An arginine on a loop of the target, a WYL domain-containing protein, offers a binder both a positive charge and a long side chain to lie against. Nearby strands present a histidine and a hydrophobic patch of leucine, methionine and isoleucine.

The target sequence is: MTAQLPCGAQDLLEAAIVQKRRLNLVCLNQADQQINYQHILPLDVFSREGVEWLSFMYADDHGGIRRVDINTAKILSFQAVDNRQPILQYQCS

The starting binder is a nanobody of 113 residues: QVQLVESGGGLVQPGRSLRLSCAASGYTIILASLAWYRQAPGKQRELVASIDFDGDTNYADSVKGRFTISRDNGKNTVYLQMNSLKPEDTAVYYCNVDNGLYWGQGTQVTVSS

Predicted structure:
Amino acid sequence: MTAQLPCGAQDLLEAAIVQKRRLNLVCLNQADQQINYQHILPLDVFSREGVEWLSFMYADDHGGIRRVDINTAKILSFQAVDNRQPILQYQCS
Amino acid sequence: QVQLVESGGGLVQPGRSLRLSCAASGYTIILASLAWYRQAPGKQRELVASIDFDGDTNYADSVKGRFTISRDNGKNTVYLQMNSLKPEDTAVYYCNVDNGLYWGQGTQVTVSS
């Protein structure tokens, strides 16, 4: 995978991590199906062998914690769930 | 609908203890940053104590050694144990989730002879 988020969108993910802001995240899975993740806690953005990843956690419906790594090229949108300034949102166009 | 309900406030004499509880519904706290703030009449709201999802705590200097924040993820509840209460601890205490995302309505603590 050679595609990456635009530079400004990477900065938004890093800002969300530092500020511990919860996000609603929309992305594609490996079968190109849209997956919606609500109230995720973003942990890290990192590169490995030329691919950029977002690592995050969320609480499932049973009180369990799930950790997911996704290729950032598969991200369609994200937005902070809180109303704090600055407003944090991204939409892939 | 997310609700945070504080309880455990009241009128107590100096030197006594109170335990505040904040029960959350409609939002699981297991990954949340949790905090207690307080506001006395005519003063700005101030952070009293915070606890991250991994258990790291932080306290205002004025309460260190006297107050303890804790969390029970199974009961979806955060606590503030307040020992050796002083008149200057008199305030409305507010529960907070995720750095301002949700707030409770507050519970009054009054420390007076």

All structures and binding effects described here come from computational prediction, and none has been measured in a laboratory. Numbering is sequential along each chain and follows no antibody scheme.

In the starting model, the target's Arg22 forms a salt bridge with the binder's Asp98 and a hydrogen bond with its Tyr27, which also rests on target His39. The binder's Ile30, Leu31 and Phe53 cover target Leu41, Met57, Tyr58 and Ile65. Binder Asp52 pairs with target Lys20, while binder Asn99 and Leu101 meet the target loop from Val81 to Arg84. Each mutant is made from, and compared with, the current lead, initially this design.

## L31Y in CDR1

The L31Y mutant is predicted to bind the target far less avidly than the current lead. The binder's Leu31 sits against target Met57, Tyr58 and Ile65, whereas the tyrosine version cannot be placed reliably. This patch probably has too little room for a larger ring with a polar tip.

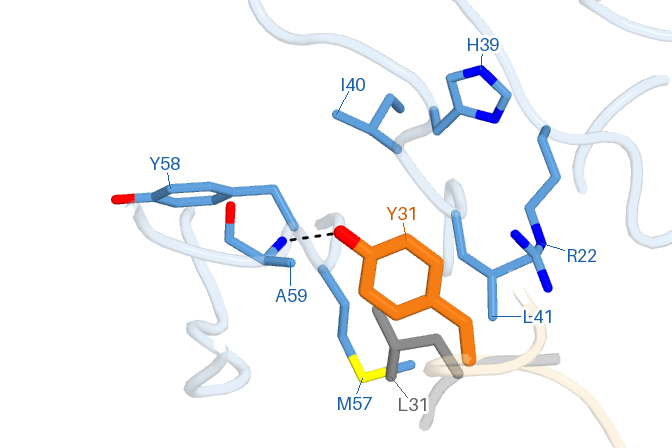
L31Y is shown with the old side chain in gray, the new one in orange and target residues, including Leu41, Met57 and Tyr58, in blue. These views use one predicted model apiece and draw its polar contacts as dashes; some don't hold up in repeat predictions, and the text doesn't count them.

## D52N in CDR2

All told, the D52N mutant is expected to bind about as well as the current lead. The binder's salt bridge to target Lys20 gives way to a glancing contact from asparagine, suggesting that this charge pair contributes little here. Asp52 is retained.

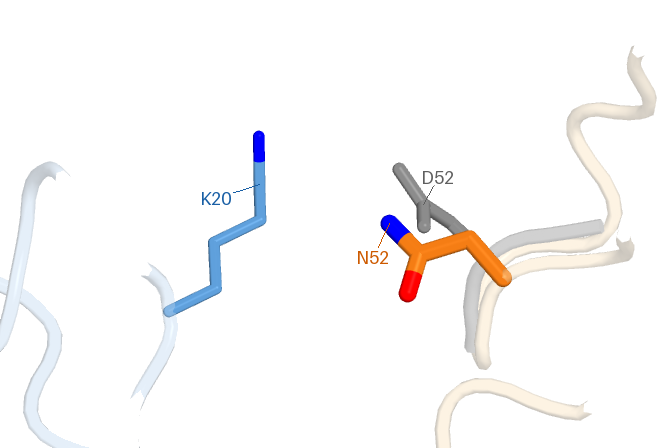
D52N is shown beside target Lys20.

## D98T in CDR3

Modelling suggests that, upon D98T, the binder gains affinity. Its Asp98 lies against target Arg22 in a salt bridge, while threonine only brushes Arg22, Val81 and Asp82. The binder's Asp52 switches its salt bridge from target Lys20 to Arg22, and its Tyr27 loses the hydrogen bond to that arginine. Arg22 thus keeps an acidic partner, perhaps in a better arrangement. This mutant becomes the current lead.

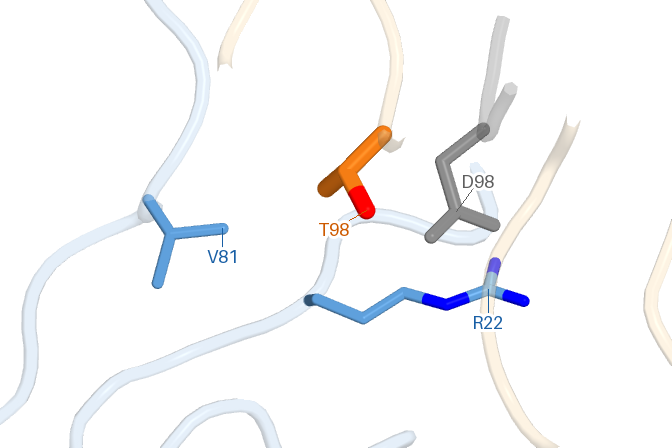
D98T is shown with target Arg22 and Val81.

## N99K in CDR3

Carrying N99K, the binder is predicted to attach far less firmly. Its Asn99 rests against target Asp82 and Arg84, and with lysine no dependable binding arrangement emerges. A long, positive side chain may fit poorly beside Arg84, even with an acid nearby.

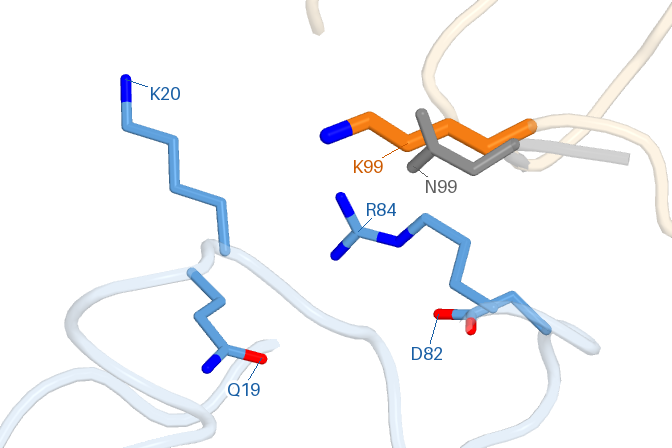
N99K is shown with target Gln19, Lys20, Asp82 and Arg84.

## N99D in CDR3

The binder is altered by N99D, and its modelled grip is greatly loosened. Aspartate is nearly the same shape as asparagine, yet the complex becomes too uncertain to show whether contact with target Asp82 and Arg84 survives. Since both charges fare badly, this mixed-charge loop seems to prefer a neutral partner.

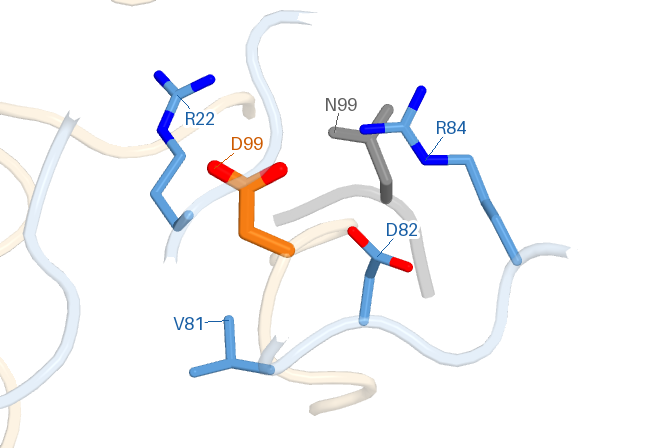
N99D is shown with target Arg22, Val81, Asp82 and Arg84.

## D56T in CDR2

For D56T, the computed binding verdict is unfavorable. The binder's Asp56 grazes target Lys20, whereas threonine makes no lasting contact, and binder Leu31 loses its contact with target Ala59. A loose attraction to the lysine may matter, although so faint a contact explains little.

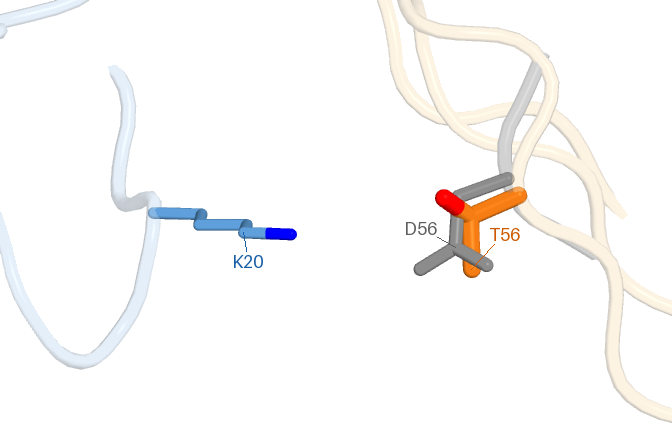
D56T is shown beside target Lys20.

## T98D with N99K

The T98D and N99K double mutant is expected to bind far less avidly than the current lead. It restores the binder's original acid near target Arg22 and replaces the asparagine beside target Asp82 and Arg84, leaving no trustworthy model of the complex. N99K alone is already very damaging, and a neighboring negative charge does not rescue it.

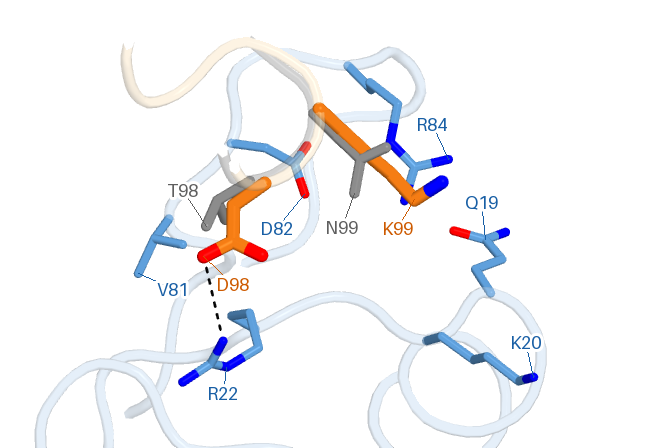
T98D and N99K are shown with target residues including Arg22, Asp82 and Arg84.

## I30L with F53D

Taken together, I30L and F53D give much weaker predicted binding. In the current lead, Ile30 of CDR1 touches target Ile65, and Phe53 of CDR2 covers target Leu41 and Met57. The mutant finds no convincing position. Placing a charge against hydrophobic residues is plausibly the greater cost, but neither edit is tested alone.

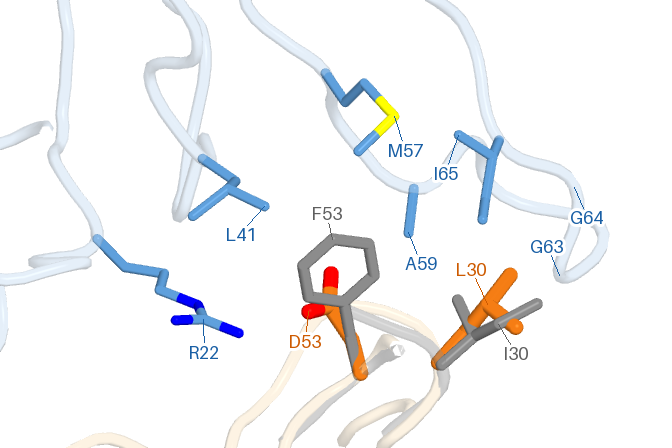
I30L and F53D are laid onto the earlier design's pose, with target residues including Leu41, Met57 and Ile65.

## N99A in CDR3

Modelling suggests that the binder loses affinity upon N99A. Alanine keeps the contact with target Arg84 but gives up that with Asp82, and a new salt bridge from binder Asp54 to target Lys20 does not make up the difference. The loss is milder than with lysine or aspartate, consistent with a position that needs neutrality and also benefits from asparagine's reach and polarity.

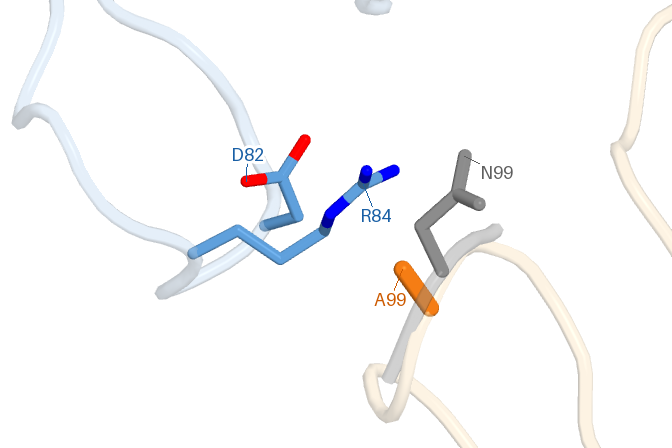
N99A is shown with target Asp82 and Arg84.

## A32P in CDR1

With A32P, the binder is expected to attach much less firmly. Its Ala32 only skims target Arg22, yet the proline mutant has no well-defined bound position. Proline restricts the backbone and removes its amide hydrogen, so it may distort the loop that carries the binder's Leu31.

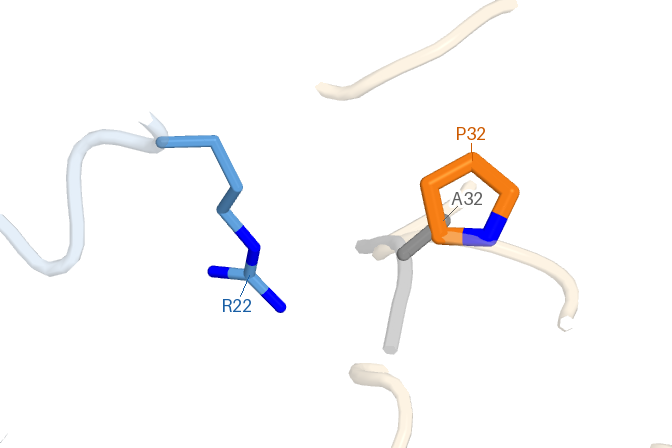
A32P is laid onto the earlier design's pose beside target Arg22.

## D56Y in CDR2

The D56Y edit greatly loosens the binder's predicted grip. An acid in light contact with target Lys20 becomes a bulky aromatic residue, and the complex can no longer be modelled with confidence. Together with D56T, this suggests that the binder's aspartate matters more than its contacts reveal, with bulk perhaps an added burden.

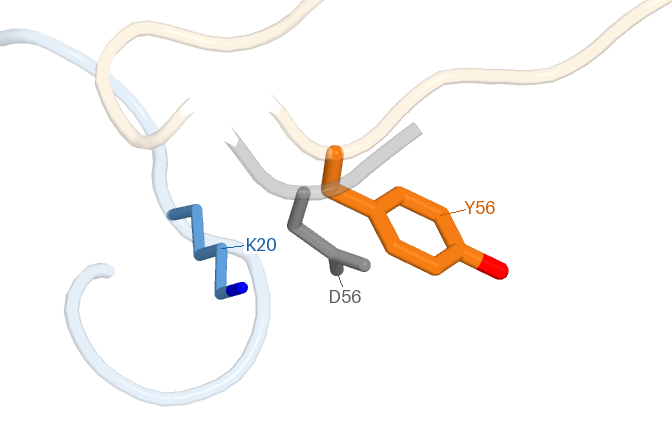
D56Y is shown beside target Lys20.

## Y102K in CDR3

For Y102K, the predicted effect on binding is strongly unfavorable. The binder's Tyr102 lies against target His39, while lysine finds no stable partner on the target. The tyrosine ring probably gives the histidine a broad surface that a flexible, charged chain cannot supply.

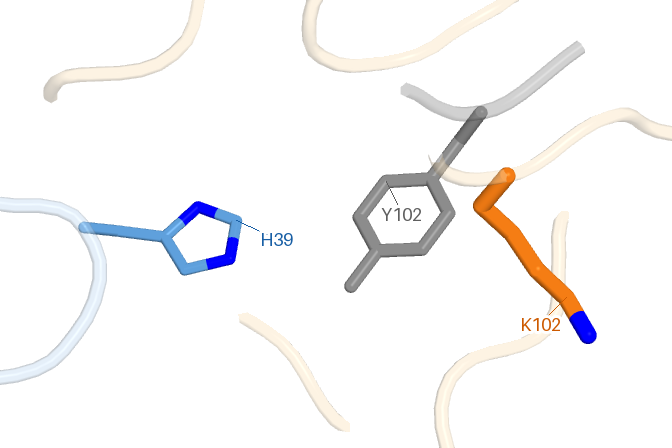
Y102K is shown beside target His39.

## Y27M in CDR1

The Y27M mutant is predicted to bind more avidly than the current lead, which still carries only D98T. The binder's Tyr27 both touches and hydrogen-bonds to target His39. Methionine preserves the packing, and binder Thr98 now supplies a hydrogen bond to the histidine, although binder Leu31 loses contact with target Ala59. The more flexible side chain may let His39 settle between its partners. Y27M is carried forward.

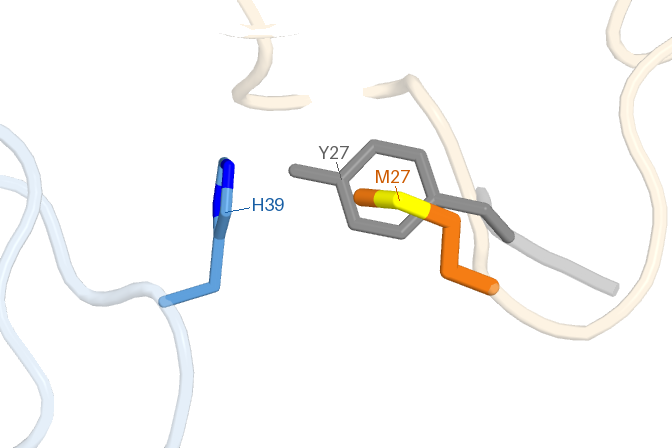
Y27M is shown beside target His39.

## A32D in CDR1

Overall, the A32D mutant binds far more weakly in the model. The binder's Ala32 makes only marginal contact with target Arg22 and His39, whereas aspartate forms a salt bridge with Arg22. Binder Asp52 then leaves Arg22 for target Lys20. Although the binder's Leu31 gains contact with target Leu41, its Met27 parts from target His39 and its Phe53 from target Met57. The new salt bridge appears to come at the expense of more valuable interactions.

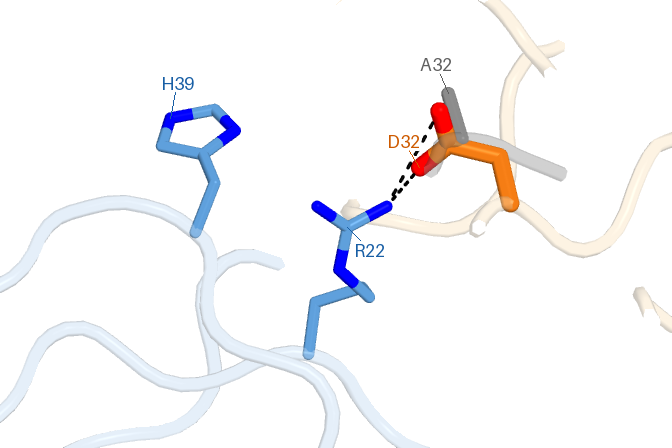
A32D is shown with target Arg22 and His39.

## T28I with S33R

Upon T28I and S33R, both in CDR1, the binder gains predicted affinity. Its Thr28 scarcely reaches target Ala59, but isoleucine fits against Ala59, Asp61 and Gly63. Binder position 33 only grazes target Arg22, whether it holds serine or arginine. The added packing makes isoleucine a plausible contributor, though the effects of the two edits cannot be separated. Both join the current lead.

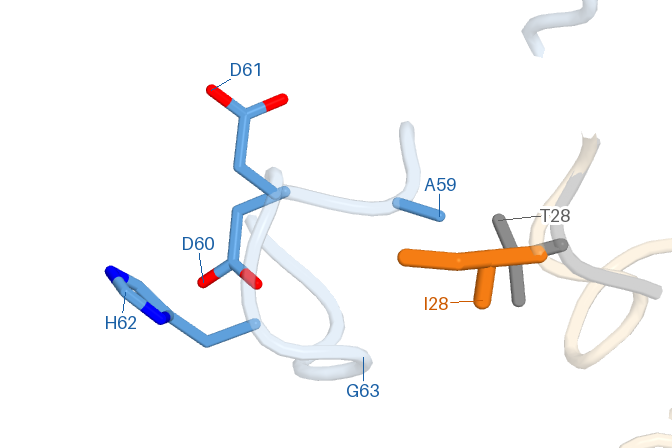
T28I is shown with the target segment from Ala59 to Gly63.

## A32G in CDR1

Carrying A32G, the binder is expected to attach far less firmly. Its alanine lightly touches target Arg22 and His39, and removing the methyl group leaves the bound arrangement unresolved. Glycine may make the loop too mobile. With proline and aspartate also disfavored, alanine seems to support the loop's shape without disturbing its neighbors.

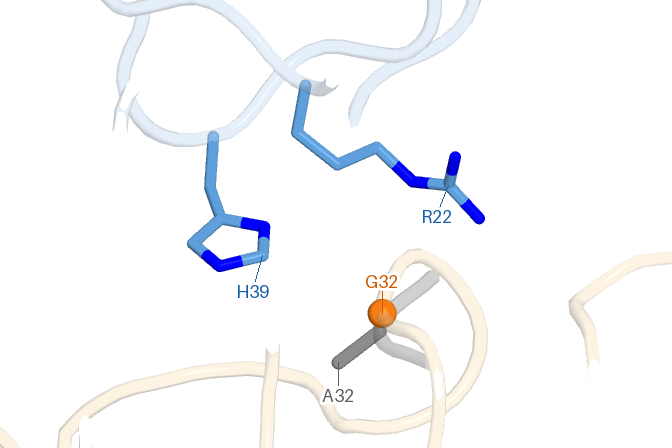
A32G is shown with target Arg22 and His39.

## I30K with L31Y

The binder is altered by I30K and L31Y, and its computed grip is sharply weakened. In CDR1, Ile30 meets target Ile65, while Leu31 lies on target Met57, Tyr58 and Ile65 and hydrogen-bonds to Arg22 through its backbone. The mutant yields no reliable complex. L31Y alone is very damaging in the starting design, so any further cost of lysine beside this hydrophobic patch is unknown.

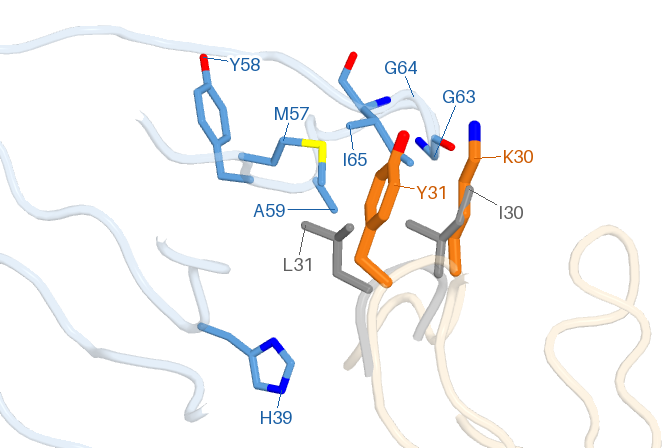
I30K and L31Y are laid onto the earlier design's pose, with target residues including Met57, Tyr58 and Ile65.

## What the predictions favor

The best design overall carries Y27M, T28I, S33R and D98T, and is predicted to bind far better than the starting nanobody, with a confidently modelled interface.

Its sequence is: QVQLVESGGGLVQPGRSLRLSCAASGMIIILARLAWYRQAPGKQRELVASIDFDGDTNYADSVKGRFTISRDNGKNTVYLQMNSLKPEDTAVYYCNVTNGLYWGQGTQVTVSS

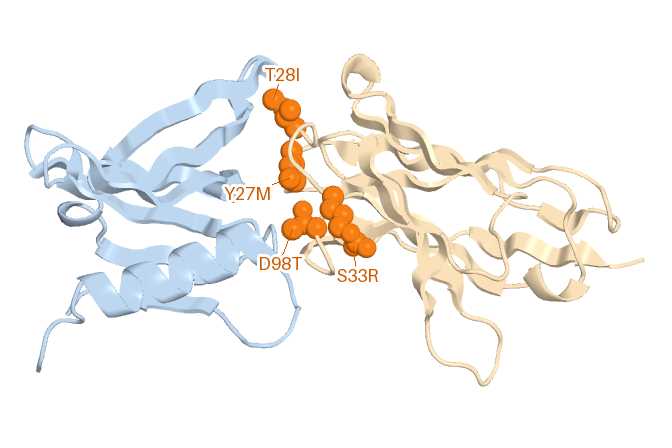
The whole final complex is shown with the target in pale blue, the binder in pale orange and the side chains that differ from the start as orange spheres.

The predictions favor a binder that covers target Leu41, Met57, Tyr58 and Ile65 with well-fitted hydrophobic side chains, here Ile30, Leu31 and Phe53. The binder's Ile28, introduced together with Arg33, extends this cover to target Ala59, Asp61 and Gly63. Around target His39, the models favor methionine at binder position 27, a neutral hydrogen-bonding threonine at 98, and tyrosine over lysine at 102.

Target Arg22 pairs with the binder's Asp52 and the backbone of its Leu31, while acids at binder positions 32 and 98 are disfavored even though they can form salt bridges. Along the target loop from Val81 to Arg84, the binder's Asn99 contacts Asp82 and Arg84, its Asn99 and Gly100 make backbone hydrogen bonds to Asn83, and its Leu101 rests on Val81.

The predictions also favor keeping the binder's Ala32 and Asp56, despite their sparse contacts. They argue against tyrosine at 31, either charge at 99 and, less certainly because those edits come in pairs, charged residues at 30 and 53.